The starting design was a 91-residue minibinder modelled against a polymer-forming cytoskeletal protein from Spirochaeta thermophila.

Target sequence: MDILSVVGVPQPAHRIGPEARVTGTLRVKEPLVIEGRFEGRIEGGSVVAVASGAMVRADIVADAVVIAGRVEGDVEASSKVYLFSGCEMYGSIRTARISIADDAVFEGSCEMLRAPDEIDIFAYTVDQLRYSLKKVK

Starting binder: GITIDLLDVLLEVRRRVRERVDRYRPNSTVRDPFRFRLVYESASGRLRATVDVEFDAIARLDARRRVVRFRQRGFRARIGVWYSRSGRRHQ

Here is the predicted structure of the unmutated complex.
């Protein structure tokens, strides 16, 4: 399965290839696929995908995170996290939506992103609730 | 697999809270703690998740509406994930 198809991205703008070994803080606004080894911190602007066979020891912040390989660290995705079959995730996840395959390995905690400080749960329509949740960090 | 979405959690919270809010006095402001658990199970039965929801509600009620607000430190939705290996239970 194409790990970017679940987030509607036809091709990555950036790729860390399978033989690469990168350490540091990576800041990218465009979709990123990691096929090799990365250690440090990733501050993504859209999608960060960790391919099968990749090893990432990092904290990851992005709009969406797709994990098919191994991740050790904390993941914060403002919209969604996908844990694909065969992935290994060790650490905490904070997101608004999580999809977990039956064969995914997840060891850690998961929290939904916090609601706004005040939300009128009865007065808002579904669309109004959806909009207000997109603004929560 | 299982998919859990915060919007769907909040909508279920709204459904469950409606019955409890009926106990509030009209034209009052009430602080009321809530705790409940949502349970999700994959179609295969191999994956089970729970969402433990905890929040302090501040409700203001008048004749025309019910208002329940979450405070930042009073709302928390935590997900626990369990994997079932029915052939590996051993107990």
């Amino acid at each position: 399965m194409d790990i970017l198809s679940v987030v509607g991205v036809p091709q990555p703008a950036h790729r860390i290839g399978p033989e690469a070994r990168v350490t540091g803080t990576l800041r990218v606004k465009e979709p990123l696929v990691i096929e090799g080894r990365f250690e440090g911190r990733i501050e993504g602007g859209s999608v960060v995908a960790v391919a099968s066979g990749a090893m990432v020891r990092a904290d990851i912040v992005a709009d969406a995170v797709v994990i098919a390989g191994r991740v050790e660290g904390d993941v914060e995705a403002s919209s969604k996290v996908y844990l694909f079959s065969g992935c290994e995730m060790y650490g905490s996840i904070r997101t608004a939506r999580i999809s977990i395959a039956d064969d995914a390995v997840f060891e850690g905690s998961c929290e939904m992103l916090r609601a706004p400080d005040e939300i009128d749960i009865f007065a808002y329509t579904v669309d109004q609730l959806r909009y207000s949740l997109k603004k929560v960090k | 697999g299982i998919t859990i979405d915060l919007l769907d959690v909040l909508l279920e919270v709204r459904r469950r809270v409606r019955e409890r809010v009926d106990r509030y006095r009209p034209n009052s402001t009430v602080r009321d703690p809530f705790r409940f658990r949502l349970v999700y199970e994959s179609a295969s039965g191999r994956l089970r998740a729970t969402v433990d929801v905890e929040f302090d509600a501040i409700a203001r009620l008048d004749a025309r509406r019910r208002v329940v607000r979450f405070r930042q430190r009073g709302f928390r939705a935590r997900i626990g994930v369990w994997y079932s290996r029915s052939g590996r239970r051993h107990q």

Two binder strands paired with the target's backbone, one through Ile2 and Ile4, the other through Ala77 and Ile79. The binder's first helix lay against a hydrophobic target surface that included Ile121, Phe122, Val126 and Leu133. All structures and binding changes here came from computer prediction, not from lab measurement.

Each candidate was built on the current lead, initially the starting design, and substituted residues always belong to the binder.

The first candidate had tryptophan in place of Asp5, tyrosine in place of Leu6 and arginine in place of Ile79. Asp5 had formed a salt bridge with target Arg97, Leu6 had touched target Ala96, Met112 and Leu133, and Ile79 had rested on target Cys110 and Met112. Versus the current lead, this variant was predicted to be much the weaker binder. The salt bridge disappeared, Tyr6 lost target Leu133, and Arg79 no longer paired with the target strand. A charge at that hydrophobic spot was a plausible culprit, though not an isolated one.

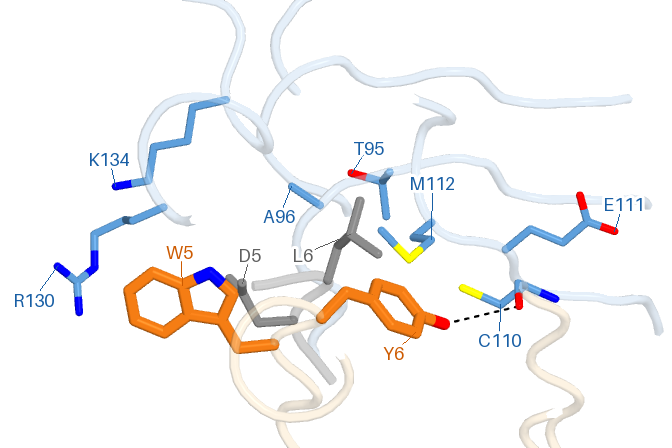
Tyrosine in place of Leu6 and tryptophan in place of Asp5 (old side chains gray, new orange), with target Ala96, Cys110, Met112 and Arg130 in blue. Only one of the repeated predictions is pictured each time, with dashes for its possible hydrogen bonds; the text follows the consensus of the predictions, so the two can differ.

Next came valine in place of Ile2, methionine in place of Leu47 and glutamine in place of Phe75. Ile2 had paired with target Ile100, Leu47 had leaned on target Ile100 and Asp102, and Phe75 had grazed target Ala115. In predicted binding, these substitutions made the design far inferior to the lead. No reliable pose emerged, perhaps because two neighbors of target Ile100 changed shape at once.

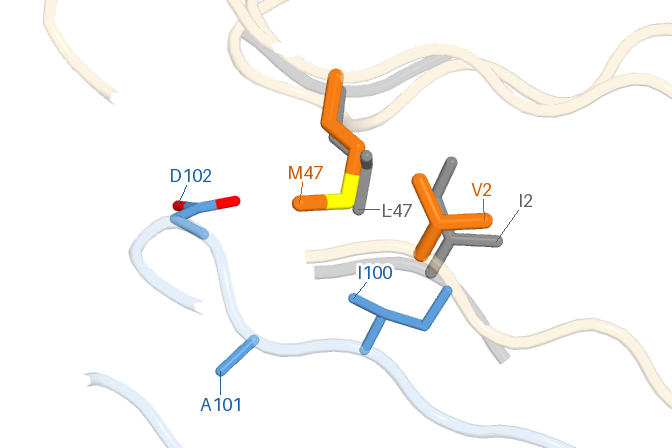
Methionine in place of Leu47 and valine in place of Ile2, near target Ile100, Ala101 and Asp102.

Another candidate put tyrosine in place of both Arg71, which had only brushed target Glu118, and Ile79, the strand partner of target Cys110. It was expected to bind much worse. The complex could not be modelled with confidence, but an aromatic ring may have been too bulky at position 79.

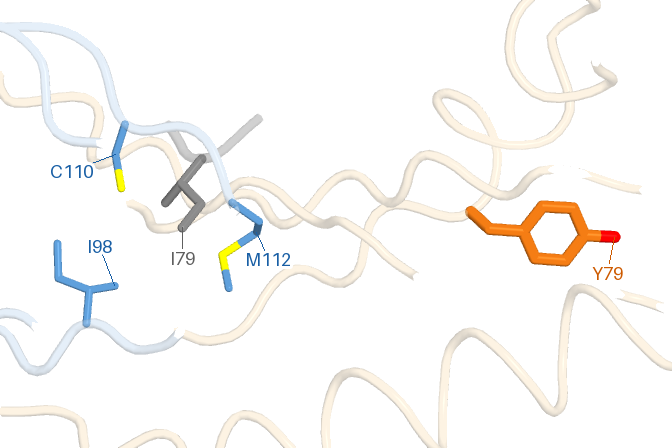
Tyrosine in place of Ile79, overlaid on the earlier pose beside target Ile98, Cys110 and Met112.

Glutamine in place of Ile4 and tryptophan in place of Ile79 altered both pairing strands, opposite target Ile98 and Cys110 respectively. Against the lead, this was computed to be a far weaker binder. It had no dependable pose, and either the added polarity or the added bulk could have been responsible.

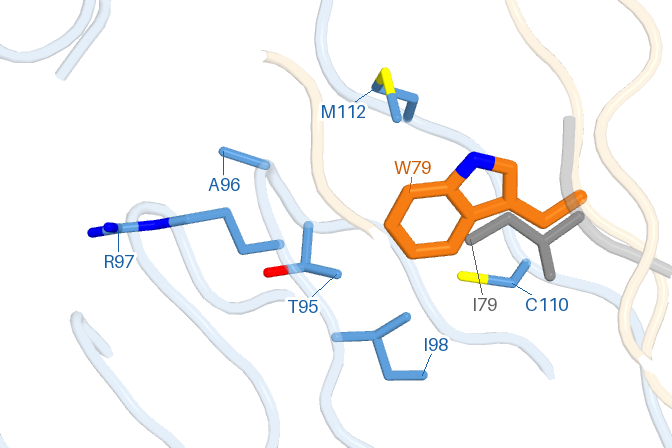
Tryptophan in place of Ile79, with target Ala96, Ile98, Cys110 and Met112.

Isoleucine in place of Val17 and glutamate in place of Arg18 came with alanine in place of Val81. The two helix residues had touched target Phe122, while Val81 had reached from its strand to target Ile100 and Phe106. For modelled binding, the set left the design on par with the lead, and it was not kept. Both new helix residues still met Phe122, suggesting that their carbon chains mattered more than charge. Ala81 made little contact, although binder Val67 gained one with Phe122.

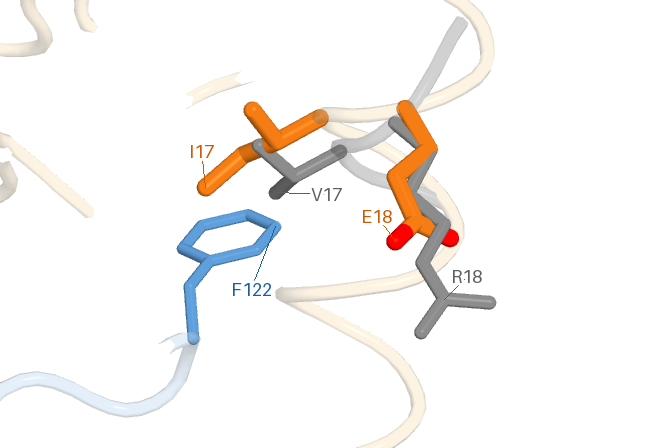
Isoleucine in place of Val17 and glutamate in place of Arg18, beside target Phe122.

Valine in place of Leu11 was paired with lysine in place of Val68, where the old residues had touched target Val126 and Phe122 respectively. This variant bound much worse in the prediction. No trustworthy pose was found. Shortening a helix contact or bringing a charge to the hydrophobic surface might each have hurt.

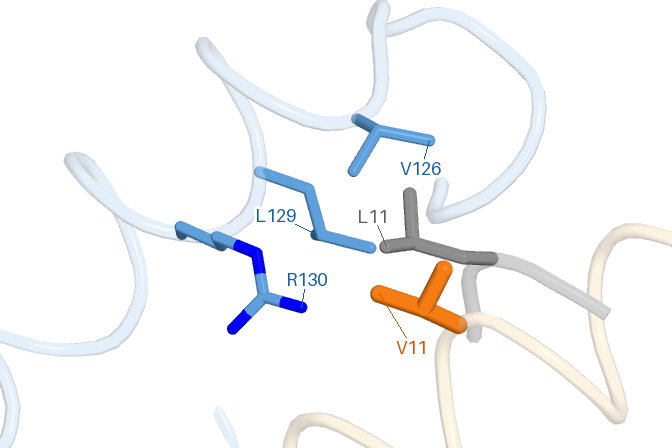
Valine in place of Leu11, near target Val126, Leu129 and Arg130.

Proline in place of Leu6 was tried alone. At the start of the first helix, leucine had made its hydrophobic contacts plus a backbone hydrogen bond to target Ala96. Versus the lead, the variant was predicted to be the stronger binder, and it was carried forward. Proline, lacking an amide hydrogen, gave up that bond but touched target Ala96, Arg97, Met112 and Leu133. Binder Ile4, Val9 and Val67 gained contacts with target Ile98, Met112 and Phe122 respectively. Proline often suits a helix's first turn and may have settled this junction.

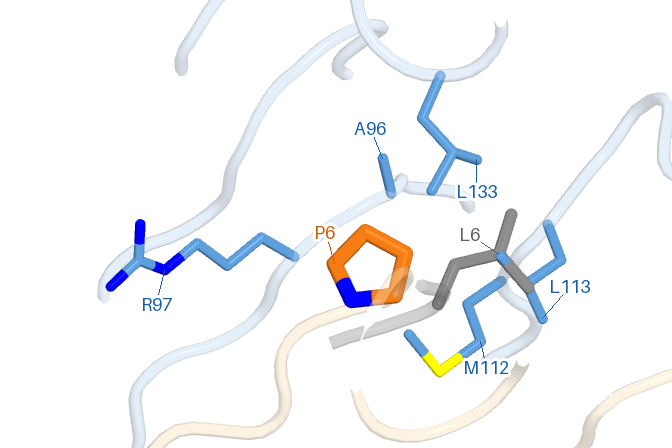
Proline in place of Leu6, among target Ala96, Arg97, Met112 and Leu133.

Proline in place of Gly1 changed the terminal residue, whose backbone had hydrogen-bonded to target Asp102. In terms of expected binding, it made the design far inferior to the lead. The binder could not be placed reliably, possibly because the ring constrained the amino terminus near that aspartate.

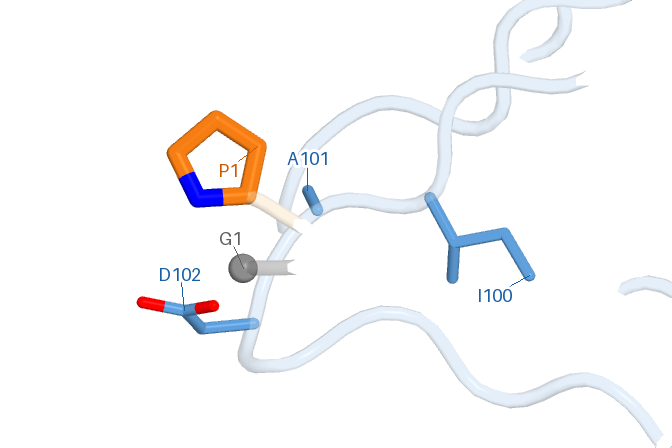
Proline in place of Gly1, beside target Ile100, Ala101 and Asp102.

Glutamate in place of helix residue Arg16 and threonine in place of strand residue Val68 involved positions with no consistent target contact in the current lead. The variant was computed to bind much worse. It gave no convincing pose, and the contacts did not explain why.

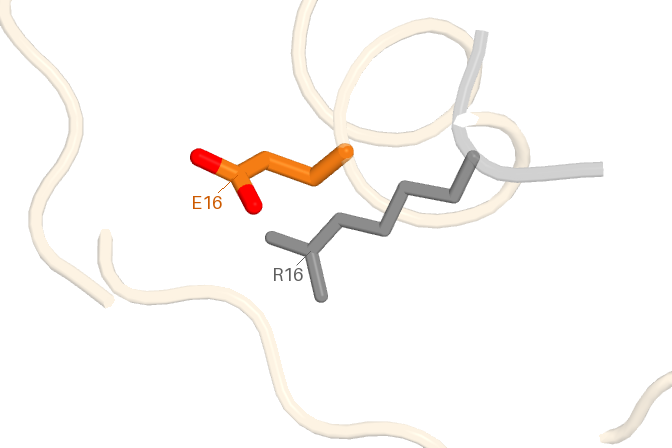
Glutamate in place of Arg16, overlaid on the earlier pose, with no target residue close enough to show.

Tyrosine in place of Arg89 changed a loop residue that had formed a salt bridge with target Glu107. Compared with the lead, this was predicted to be much the weaker binder. Losing the charge pair was a possible cause, but there was no reliable pose to check.

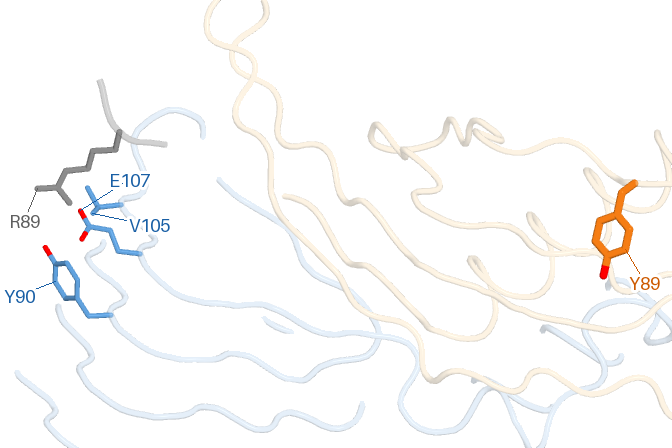
Tyrosine in place of Arg89, overlaid on the earlier pose near target Tyr90, Val105 and Glu107.

Methionine in place of Gln72 came with histidine in place of Tyr83. Both old strand residues had hydrogen-bonded to the target backbone, Gln72 at Pro116 and Ile119, and Tyr83 at Ala104 and Phe106. In modelled binding, the pair made the design superior, and it became the current lead. His83 bonded to the backbone of target Asp102 and Ala104, while Met72 only skimmed target Asp117. Binder Leu10 and Val13 picked up target Ile121, and Arg14 regained target Phe122, so the benefit may have come through a better seated helix.

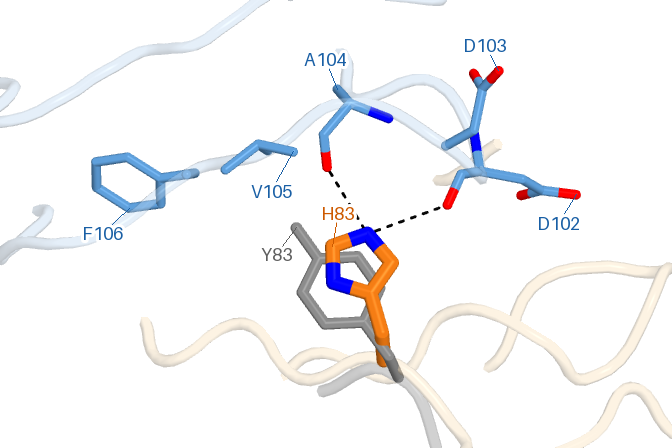
Histidine in place of Tyr83, alongside target Asp102, Ala104 and Phe106.

Alanine in place of Arg14 was combined with valine in place of Phe75. Arg14 had hydrogen-bonded to the backbone of target Ile121 and Tyr124 and lain against Ile121 and Phe122, while Phe75 had touched target Arg114. The variant was expected to bind far worse. Ala14 kept only a contact with Ile121, and the helix lost contacts with target Val126 and Leu129. The arginine may have anchored that target loop, though Val75 could have shared the blame.

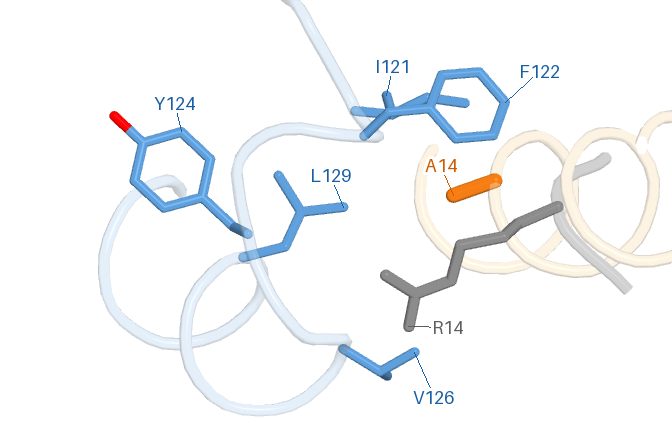
Alanine in place of Arg14, facing target Ile121, Phe122 and Tyr124.

The next candidate had alanine in place of Arg20 on the helix, with histidine in place of Arg73 and phenylalanine in place of Trp82 on the strands. None had been in steady contact with the target. Versus the lead, it was predicted to be the stronger binder, and all three were kept. The new residues made no lasting contact either, so the interface did not explain the gain.

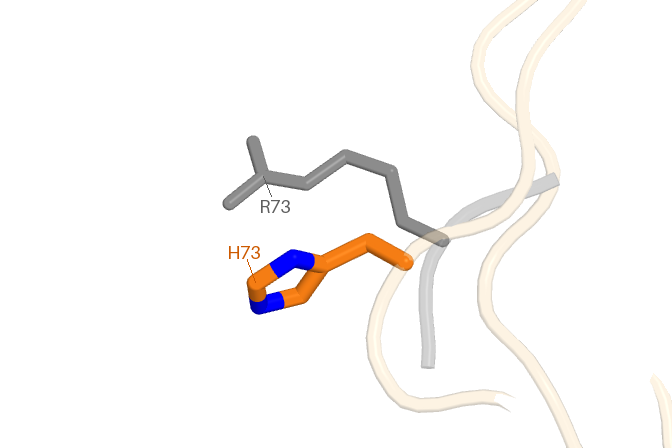
Histidine in place of Arg73, with no target residue near enough to draw.

Lysine in place of Arg18, valine in place of Phe75 and asparagine in place of Arg76 followed. Arg18 had touched target Phe122, Phe75 by now had no regular partner, and Arg76 had formed a salt bridge with target Glu111. For computed binding, the trio left the design far inferior to the lead. Lys18 kept its contact and Val75 met target Ala115 and Asp117, but Asn76 lost the bridge. That loss may have mattered, as may the valine, which had appeared in an earlier setback.

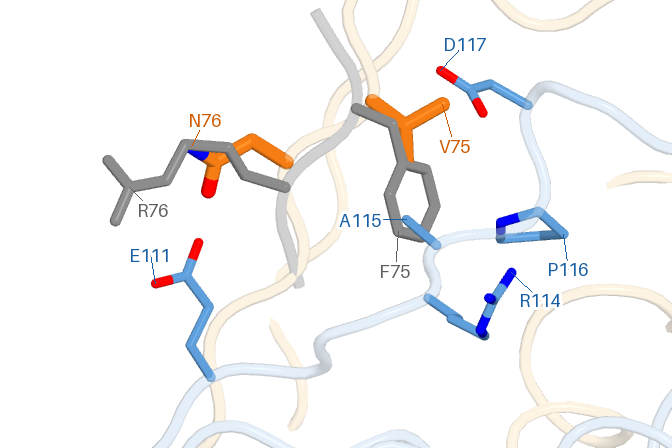
Valine in place of Phe75 and asparagine in place of Arg76, near target Glu111, Ala115 and Asp117.

Tyrosine in place of Ile79, which had paired with and rested on target Cys110, was then tried alone. The variant bound much worse, according to the prediction. Tyr79 kept the pairing and even added contacts with target Ile98 and Met112 and a hydrogen bond to the backbone of target Ala96, while binder Val9 lost Met112. The ring probably crowded the site, which would fit the other large residues tried there.

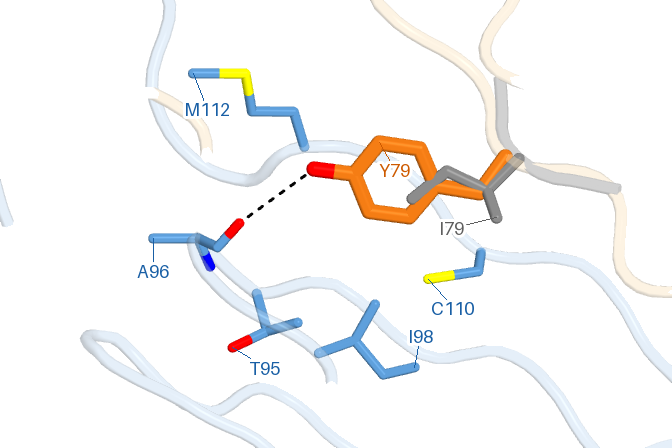
Tyrosine in place of Ile79, among target Ala96, Ile98, Cys110 and Met112.

Asparagine in place of Ile2 came with methionine in place of Leu10. Ile2 had paired with target Ile100, and Leu10 had touched target Ile121 and Leu133. Against the lead, this was modelled as a far weaker binder. Met10 kept both contacts and added target Ala115. Asn2 stayed paired and bonded to target Asp102, which lost its bonds to binder Gly1 and Ser42, so the new amide may have disrupted that network.

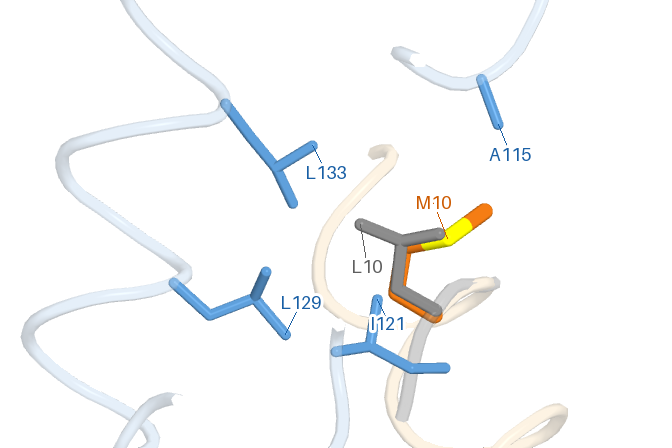
Methionine in place of Leu10, with target Ala115, Ile121, Leu129 and Leu133.

Alanine in place of Gly1 revisited the terminal hydrogen bond to target Asp102. In predicted binding, it put the design on par with the lead, which stayed unchanged. The bond survived, suggesting that a methyl group fitted where proline's ring had not.

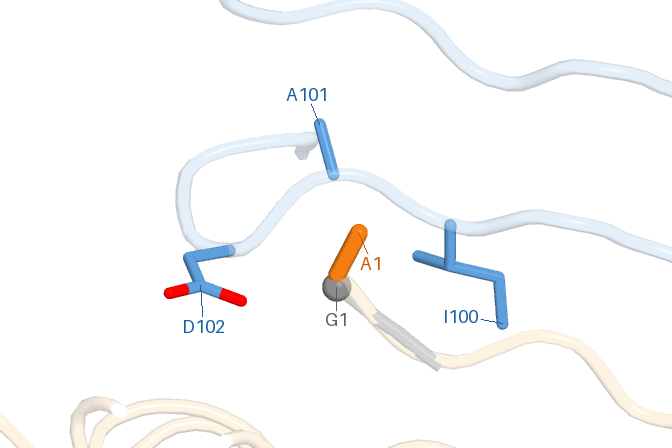
Alanine in place of Gly1, beside target Ile100, Ala101 and Asp102.

Leucine in place of Pro6, arginine in place of His73 and tyrosine in place of His83 restored three original residues. Pro6 had sat against target Ala96, Arg97, Met112 and Leu133, His73 had lacked a steady partner, and His83 had bonded to target Asp102 and Ala104. The variant was expected to bind about equally and was not adopted. Leu6 and Tyr83 recovered their original hydrogen bonds, while binder Ile4, Val9 and Leu10 each lost a contact. These effects may have cancelled, and proline's earlier advantage may have depended on the surrounding sequence.

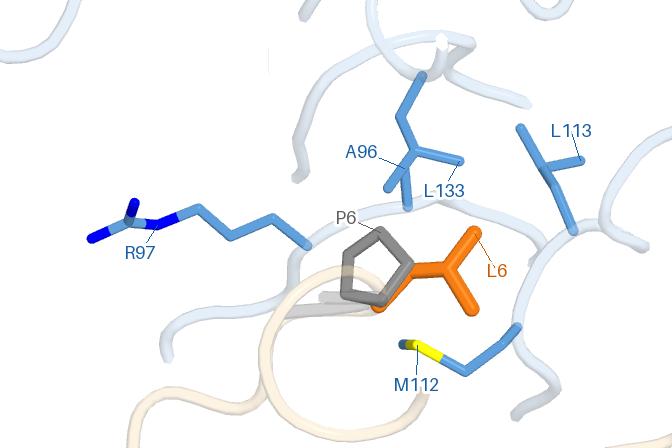
Leucine in place of Pro6, among target Ala96, Arg97, Met112 and Leu133.

The best design overall carried Pro6, Ala20, Met72, His73, Phe82 and His83. It had a confidently modelled interface and was predicted to bind far better than the start.

Final binder: GITIDPLDVLLEVRRRVREAVDRYRPNSTVRDPFRFRLVYESASGRLRATVDVEFDAIARLDARRRVVRFRMHGFRARIGVFHSRSGRRHQ

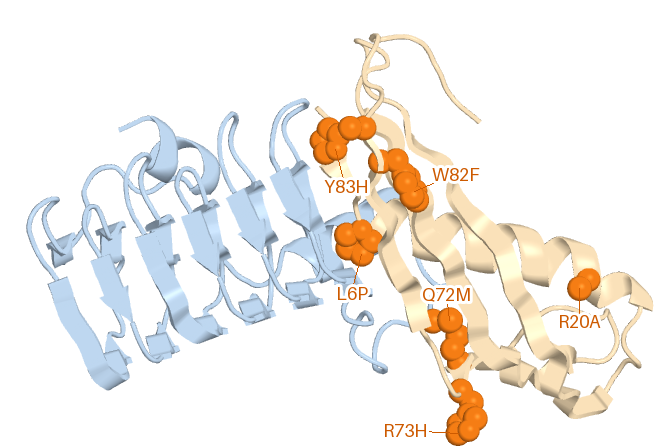
The whole final complex, with the target pale blue, the binder pale orange and side chains that differ from the start as orange spheres.

For this target, the predictions favored backbone pairing from binder positions 2 and 4 to target Ile100 and Ile98, and from 77 and 79 to target Met112 and Cys110, with compact hydrophobic side chains along both strands. They also favored an aliphatic helix face at 7, 10, 11, 13 and 17 against the target surface from Ile121 to Leu133, with proline or leucine at 6. Arginine at 14 for the target's loop backbone and at 76 for target Glu111 looked worth keeping, although neither was changed alone. Glycine or alanine served at 1, and histidine or tyrosine at 83.

The clearest things to avoid were a large residue at 79, proline at 1 and tyrosine in place of Arg89. Polar residues at 2, 4 or 68 and replacements of Phe75 were also suspect, but were only seen in combination with other substitutions.